Q: The target is a putative Ig domain-containing protein from Pseudoscardovia radai.

Target sequence: ATVTVDGLPDGLEYKDGAITGTPKAAGTSQVTVTASNGVGEKAVKTFKLTVNEAPVISTESLAAAQTGAAYSEDVTVTGTPAPTVDVSGLPAGLGYKDGKIAGTPTKSGEFTVVVSATNGTADPVTRELKLTVNEAASIATDALADGIAGQEYAQPIETA

Starting binder: DEEEEEEDEELKEILEQMLIQLEMYEEIFNEGHRKFQNFMRDVFDELEQKYGLDMGPFEQKFAIFLAKFWAMVARIFQKMRRMLEEMIERLQ

Co-folded model of the target and the binder:
Amino acid sequence: ATVTVDGLPDGLEYKDGAITGTPKAAGTSQVTVTASNGVGEKAVKTFKLTVNEAPVISTESLAAAQTGAAYSEDVTVTGTPAPTVDVSGLPAGLGYKDGKIAGTPTKSGEFTVVVSATNGTADPVTRELKLTVNEAASIATDALADGIAGQEYAQPIETA
Amino acid sequence: DEEEEEEDEELKEILEQMLIQLEMYEEIFNEGHRKFQNFMRDVFDELEQKYGLDMGPFEQKFAIFLAKFWAMVARIFQKMRRMLEEMIERLQ
Repeated sequence: ATVTVDGLPDGLEYKDGAITGTPKAAGTSQVTVTASNGVGEKAVKTFKLTVNEAPVISTESLAAAQTGAAYSEDVTVTGTPAPTVDVSGLPAGLGYKDGKIAGTPTKSGEFTVVVSATNGTADPVTRELKLTVNEAASIATDALADGIAGQEYAQPIETA
Repeated sequence: DEEEEEEDEELKEILEQMLIQLEMYEEIFNEGHRKFQNFMRDVFDELEQKYGLDMGPFEQKFAIFLAKFWAMVARIFQKMRRMLEEMIERLQ
């Protein structure tokens, strides 16, 4: 019997009784298989072939933040279907929404931010990112003492 | 026959209702997960502020644990959704 296969996406072929290869792009294809032995009517069957893309967390680093300053950093995750994303380990003042870590952090330090993504492929993916939040400089001195002309003067300035 | 077709349609409706409920529970899980993340972060921050403890190593381990836990549960929901969708397709 002669078997032909039409509609295969790029990277797949029919050879030696099997569809094999490495698909190059995500998508849905309509694959038609025709079988004939030269006698009578051909057998024809149409199949749906879906190729997904596993999630990839492309973000490799997060810019340093500063306490009291507005922060916004993209978290880039790709995949087909579009992945759902979870972010853990964010310091107070920061949240994750719609692909961005954003907010105004209130605590300085070094934080391990863990990004996880899934889109129904076999394995979810997880990536650890370091986030440094620097302490903003401040001046703790409330006032300068009065001075007297001709007299020595000293007023400490306290900073954090 | 006609009785078997009616039973298949009832089964399809049940499976579709199960998909809706599965999505609802997944949303509930994700909301609870976020709230628990925030709660535990606040606990670690309070212990550091009030008692001067260095909670950084524990915060790091906890963040990793929560991420792995979320991924495990997310995978379970996705496998269940795929199973239900495949069963529904077989009844069409």

A: All structures and binding effects discussed here are computed predictions, not measurements.

Q: How do the binder substitutions Gln37→Glu/Ala63→Gln/Trp70→Lys alter recognition of the target?

A: Predicted recognition worsens greatly, so the starting design remains the running best. Originally, Gln37 and Ala63 hydrogen-bond to target Val87 and Ser88, while Trp70 covers target Asp86 and Ser116 through Thr118. The variant cannot be placed reliably. Losing that broad ring could hurt, but no substitution is isolated.

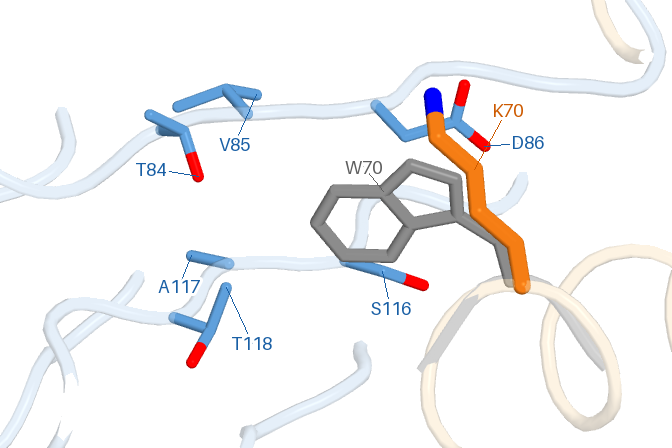
Trp70→Lys on the earlier pose near target Asp86 and Ser116 through Thr118, with the old side chain gray, the new orange and target residues blue. These views use one predicted model apiece and draw its polar contacts as dashes; the discussion ignores those that don't recur across predictions.

Q: Can Gln60→Asn be regarded as beneficial?

A: No, it is predicted to be inconsequential and is not kept. Gln60, on the binder's second helix, rests against target Thr112. The shorter asparagine adds hydrogen bonds to that residue's side chain and backbone, without evident benefit.

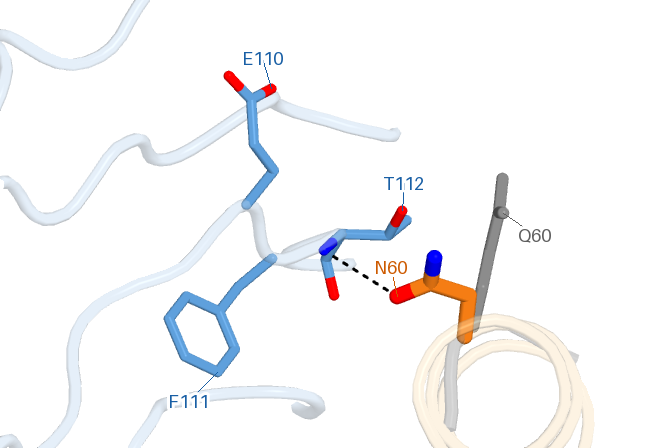
Gln60→Asn beside target Glu110, Phe111 and Thr112.

Q: Is His33→Lys/Arg41→Met neutral for binding?

A: No, it is strongly detrimental in the prediction. On the binder's first helix, His33 hydrogen-bonds to target Asp86 and Arg41 lies against target Pro91 and Ala92. The variant has no dependable docking, so either change could be responsible.

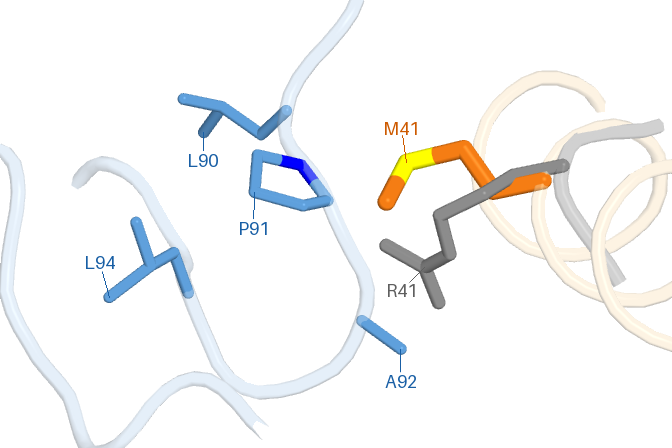
Arg41→Met on the earlier pose near target Pro91 and Ala92.

Q: If the binder carried Glu23→Asp/Gln78→Met, would binding get stronger?

A: Yes, it is expected to, and this becomes the running best. Binder position 23 makes no lasting contact either way. Gln78 hydrogen-bonds to target Thr118 and Gly120, whereas methionine nestles against Gly120 and Ala122, and binder Ala74 now meets Thr118. A flexible nonpolar chain may suit this loop, though the pair is not separated.

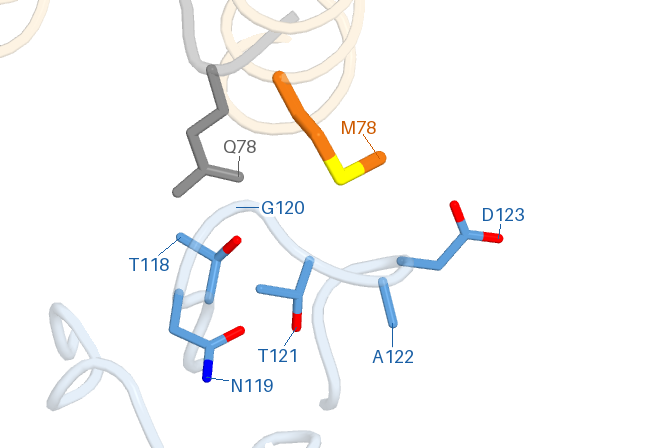
Gln78→Met beside target Thr118, Gly120 and Ala122.

Q: How does Glu48→Lys/Ile64→Val/Arg75→Phe alter recognition?

A: Predicted recognition worsens. Binder Glu48 loses its salt bridge to target Lys107, and Val64 only grazes target Glu128, where isoleucine packed. Phe75 lies along the target's Gly120 loop but cannot replace arginine's salt bridge to Asp123. The binder shifts, and its Asp45 and Glu59 also release Lys107, so lost charge pairing is a plausible cause.

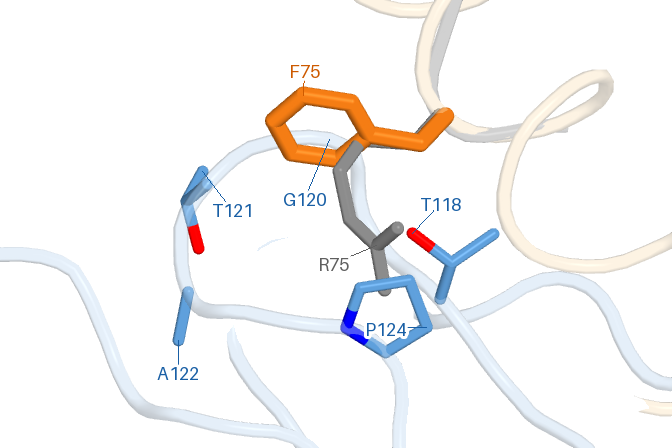
Arg75→Phe near target Gly120, Thr121 and Pro124, with the old binder laid onto the new pose.

Q: Can Arg82→Tyr be regarded as beneficial?

A: No, it is predicted to be very detrimental. Binder Arg82 only brushes target Gly120 and Thr121. Tyrosine finds no stable partner, and binder Ala74 leaves target Thr118. These small changes hardly explain so large a loss.

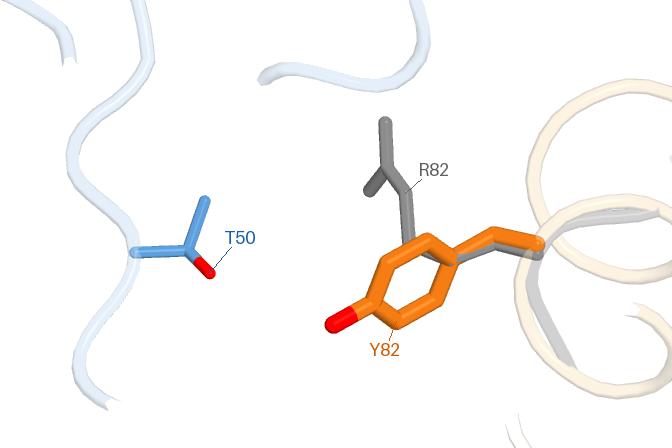
Arg82→Tyr with target Thr50, the old binder laid onto the new pose.

Q: Is Gln60→Asn neutral now that the binder has Asp23 and Met78?

A: No, here it is predicted to be beneficial, and it joins the running best. Asparagine hydrogen-bonds to the backbone of target Thr112, replacing glutamine's bond to the side chain, and binder Ile64 gains contact with Thr112. The shorter amide may fit the strand more snugly, but its earlier neutrality suggests that context matters.

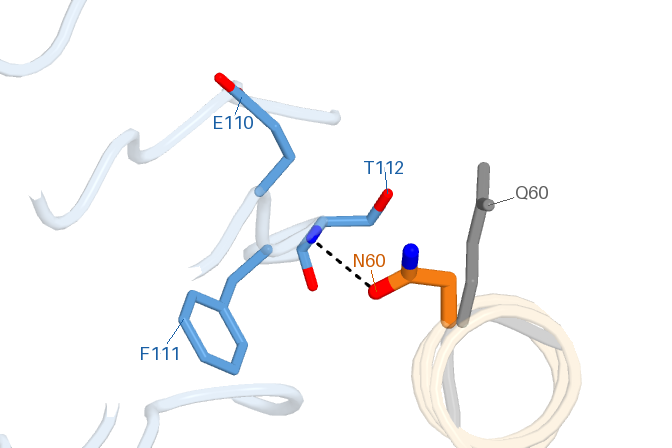
Gln60→Asn next to target Glu110, Phe111 and Thr112.

Q: Would Arg82→Lys strengthen binding?

A: No, predicted binding stays about the same, and the running best stands. Both positively charged side chains merely skim target Thr121.

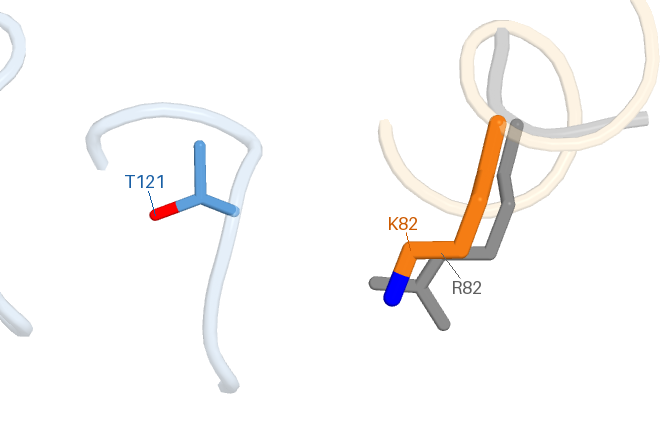
Arg82→Lys near target Thr121.

Q: How does Asp8→Asn/Ile64→Val/Met78→Gln alter recognition?

A: Modelled recognition worsens. Binder position 8 stays out of the interface, and Val64 loosens the packing against target Thr112 and Glu128. Gln78 hydrogen-bonds to target Gly120 but gives up methionine's contacts with Thr121 and Ala122. This fits a preference for nonpolar coverage of the loop, without proving it.

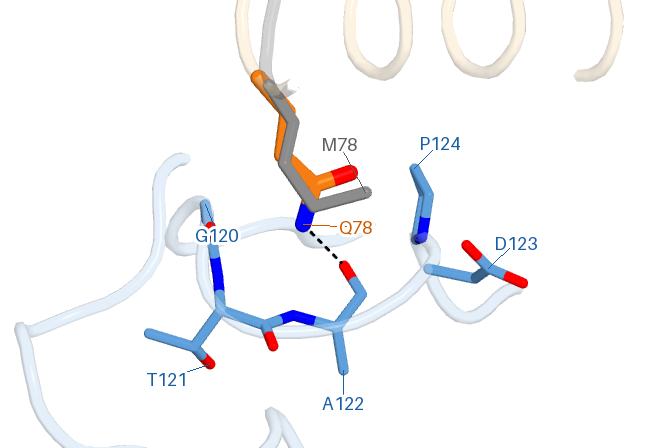
Met78→Gln beside target Gly120, Thr121 and Ala122.

Q: Can Gln37→Lys be regarded as beneficial?

A: No, the prediction is that it is detrimental. Lysine keeps glutamine's contacts with target Val87 and Ser88 and turns a hydrogen bond with target Asp86 into a salt bridge. Elsewhere, binder Arg41 gains a bond to target Leu90, while binder Arg75 leaves target Pro124. The contacts do not clearly explain the decline.

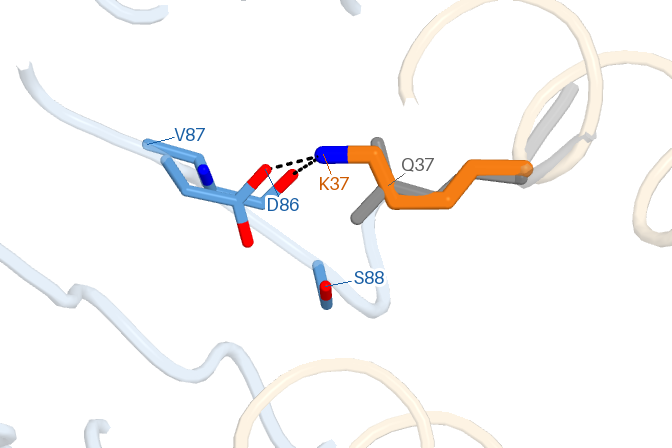
Gln37→Lys beside target Asp86, Val87 and Ser88.

Q: Is Leu47→Met/Gly56→Leu/Arg82→Lys neutral?

A: No, it is computed to be beneficial, and all three enter the running best. Binder position 47 has no persistent contact before or after. Leu56 reaches target Gly109 and Phe111, which glycine could not, and Lys82 now hydrogen-bonds to the backbone of target Thr121. Since Lys82 alone was neutral, the added hydrophobic packing is an attractive explanation, although Leu56 is not isolated.

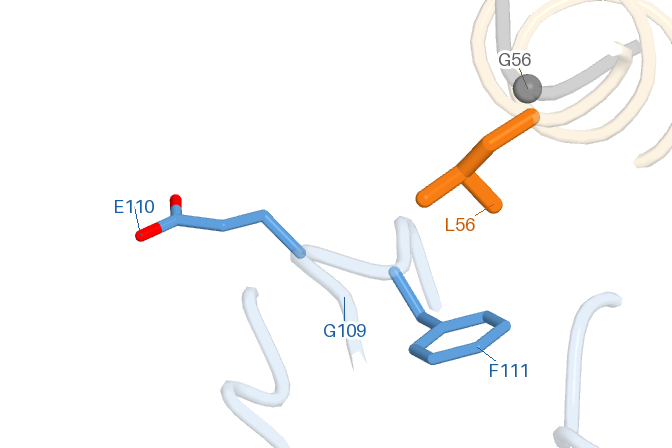
Gly56→Leu beside target Gly109 and Phe111.

Q: Would Asn60→Gln/Ala63→Asn/Arg75→Tyr strengthen binding?

A: No, it is expected to weaken greatly. Gln60 loses asparagine's backbone bonds to target Glu110 and Thr112. Asn63 loses alanine's close fit and backbone bond to target Ser88, perhaps through crowding. Tyr75 touches target Gly120 and Pro124 but forfeits the Asp123 salt bridge. Binder Leu56 and Glu59 also lose their partners, so the disruption is widespread.

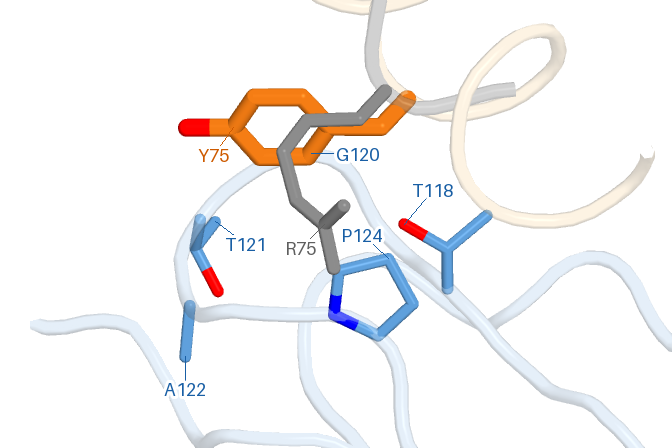
Arg75→Tyr near target Gly120 and Pro124, with the old binder laid onto the new pose.

Q: How does Arg34→Gln/Gln37→Lys/Ile64→Val alter recognition?

A: Predicted recognition is essentially unchanged, and nothing is kept. Binder position 34 has no regular partner either way. Lys37 again pairs with target Asp86, and Val64 again loosens contact with target Thr112 and Glu128. Both appeared in poorer variants, so neither seems harmful in every setting.

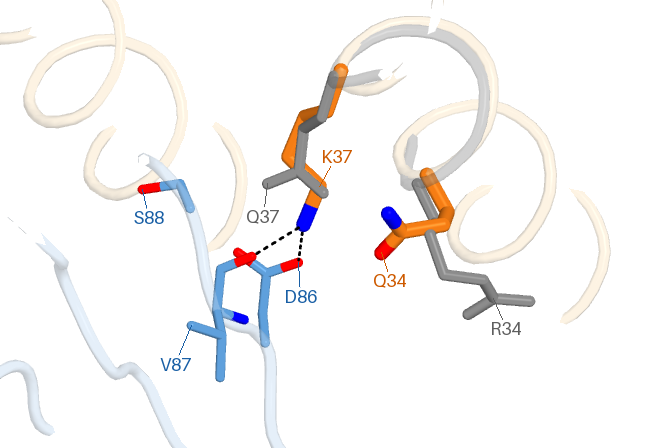
Gln37→Lys and Arg34→Gln, with target Asp86, Val87 and Ser88.

Q: Can Ala67→His/Ala74→Leu/Met78→Ile be regarded as beneficial?

A: No, it is severely detrimental in the prediction. Binder Ala67 and Ala74 sit against target Val114 and Thr118, with Met78 along the Gly120 loop. The variant yields no trustworthy arrangement. Larger residues may hold the helix off the strand, and branched isoleucine may fit the loop poorly.

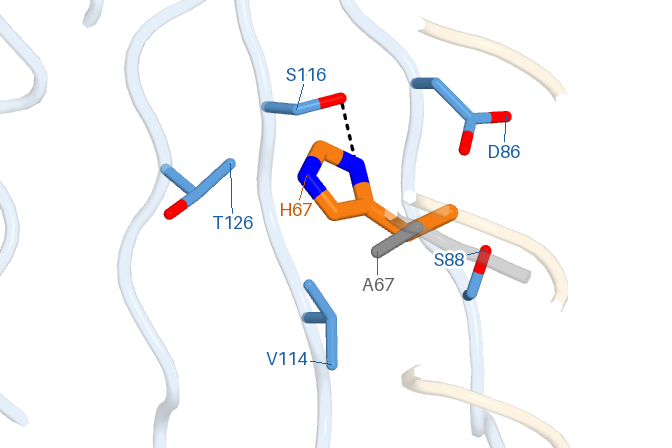
Ala67→His near target Ser88, Val114 and Ser116.

Q: Is Asn30→Ile/Asp45→Ile/Leu56→Lys neutral?

A: No, it is predicted to be highly detrimental. Binder position 30 only grazes target Thr84 either way. Ile45 trades a salt bridge with target Lys107 for contact with Ala92. Lys56 still touches target Gly109 and Phe111 but also lies against Lys107. Removing a negative charge and adding a positive one beside that lysine is probably unfavorable.

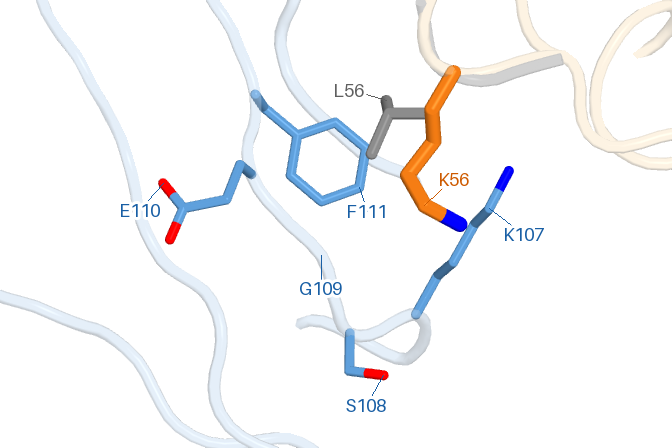
Leu56→Lys beside target Lys107, Gly109 and Phe111.

Q: Would Met18→Gln strengthen binding?

A: No, computed binding stays about the same, and it is not kept. Neither residue engages the target from this spot on the binder's first helix.

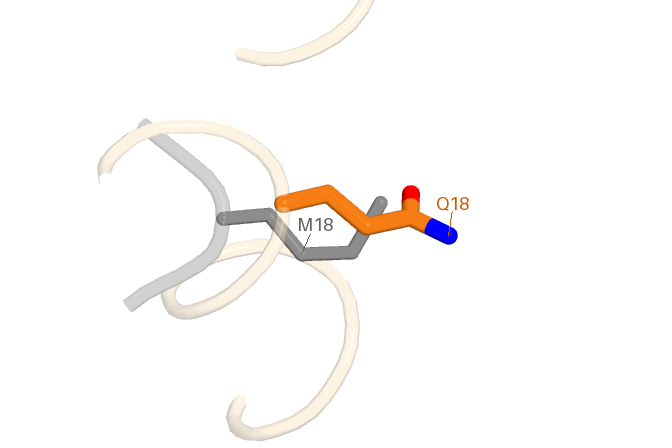
Met18→Gln, with no target residue close enough to be drawn.

Q: Which design is best overall?

A: The one carrying Glu23→Asp/Leu47→Met/Gly56→Leu/Gln60→Asn/Gln78→Met/Arg82→Lys. It is predicted to bind far better than the start, with a confidently modelled interface.

Final binder: DEEEEEEDEELKEILEQMLIQLDMYEEIFNEGHRKFQNFMRDVFDEMEQKYGLDMLPFENKFAIFLAKFWAMVARIFMKMRKMLEEMIERLQ

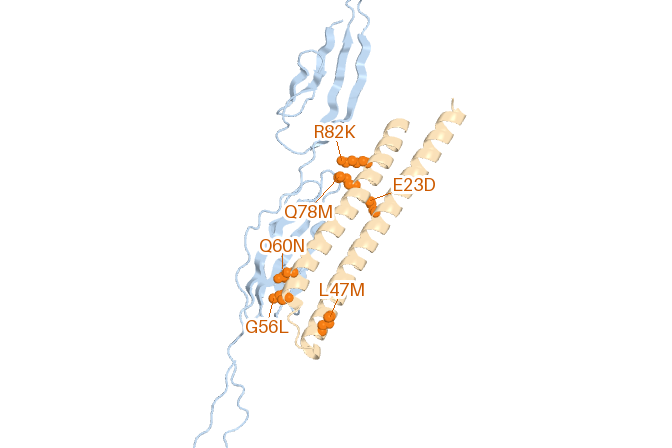
The final complex, with the target pale blue, the binder pale orange and side chains that differ from the start as orange spheres.

Q: What does this target want from a binder?

A: The predictions favor a helix lying close along the target's strands, with small alanines at binder positions 63, 67 and 74, and broad Trp70 covering target Asp86 and Ser116 through Thr118. At one end, they favor nonpolar Leu56 on target Phe111 and the short amide of Asn60 at the Thr112 backbone. At the other, they favor flexible, nonpolar Met78 on the Gly120 loop. From the first helix, binder Gln37 and Arg41 meet target Val87 and Pro91.

The favored designs also match charges: binder Asp45, Glu48 and Glu59 surround target Lys107, and binder Arg75 pairs with target Asp123. The predictions argue against tyrosine at binder position 82 and, on evidence from combined substitutions only, against positive charge near Lys107, aromatics replacing Arg75, enlarging the close-set alanines or removing Trp70.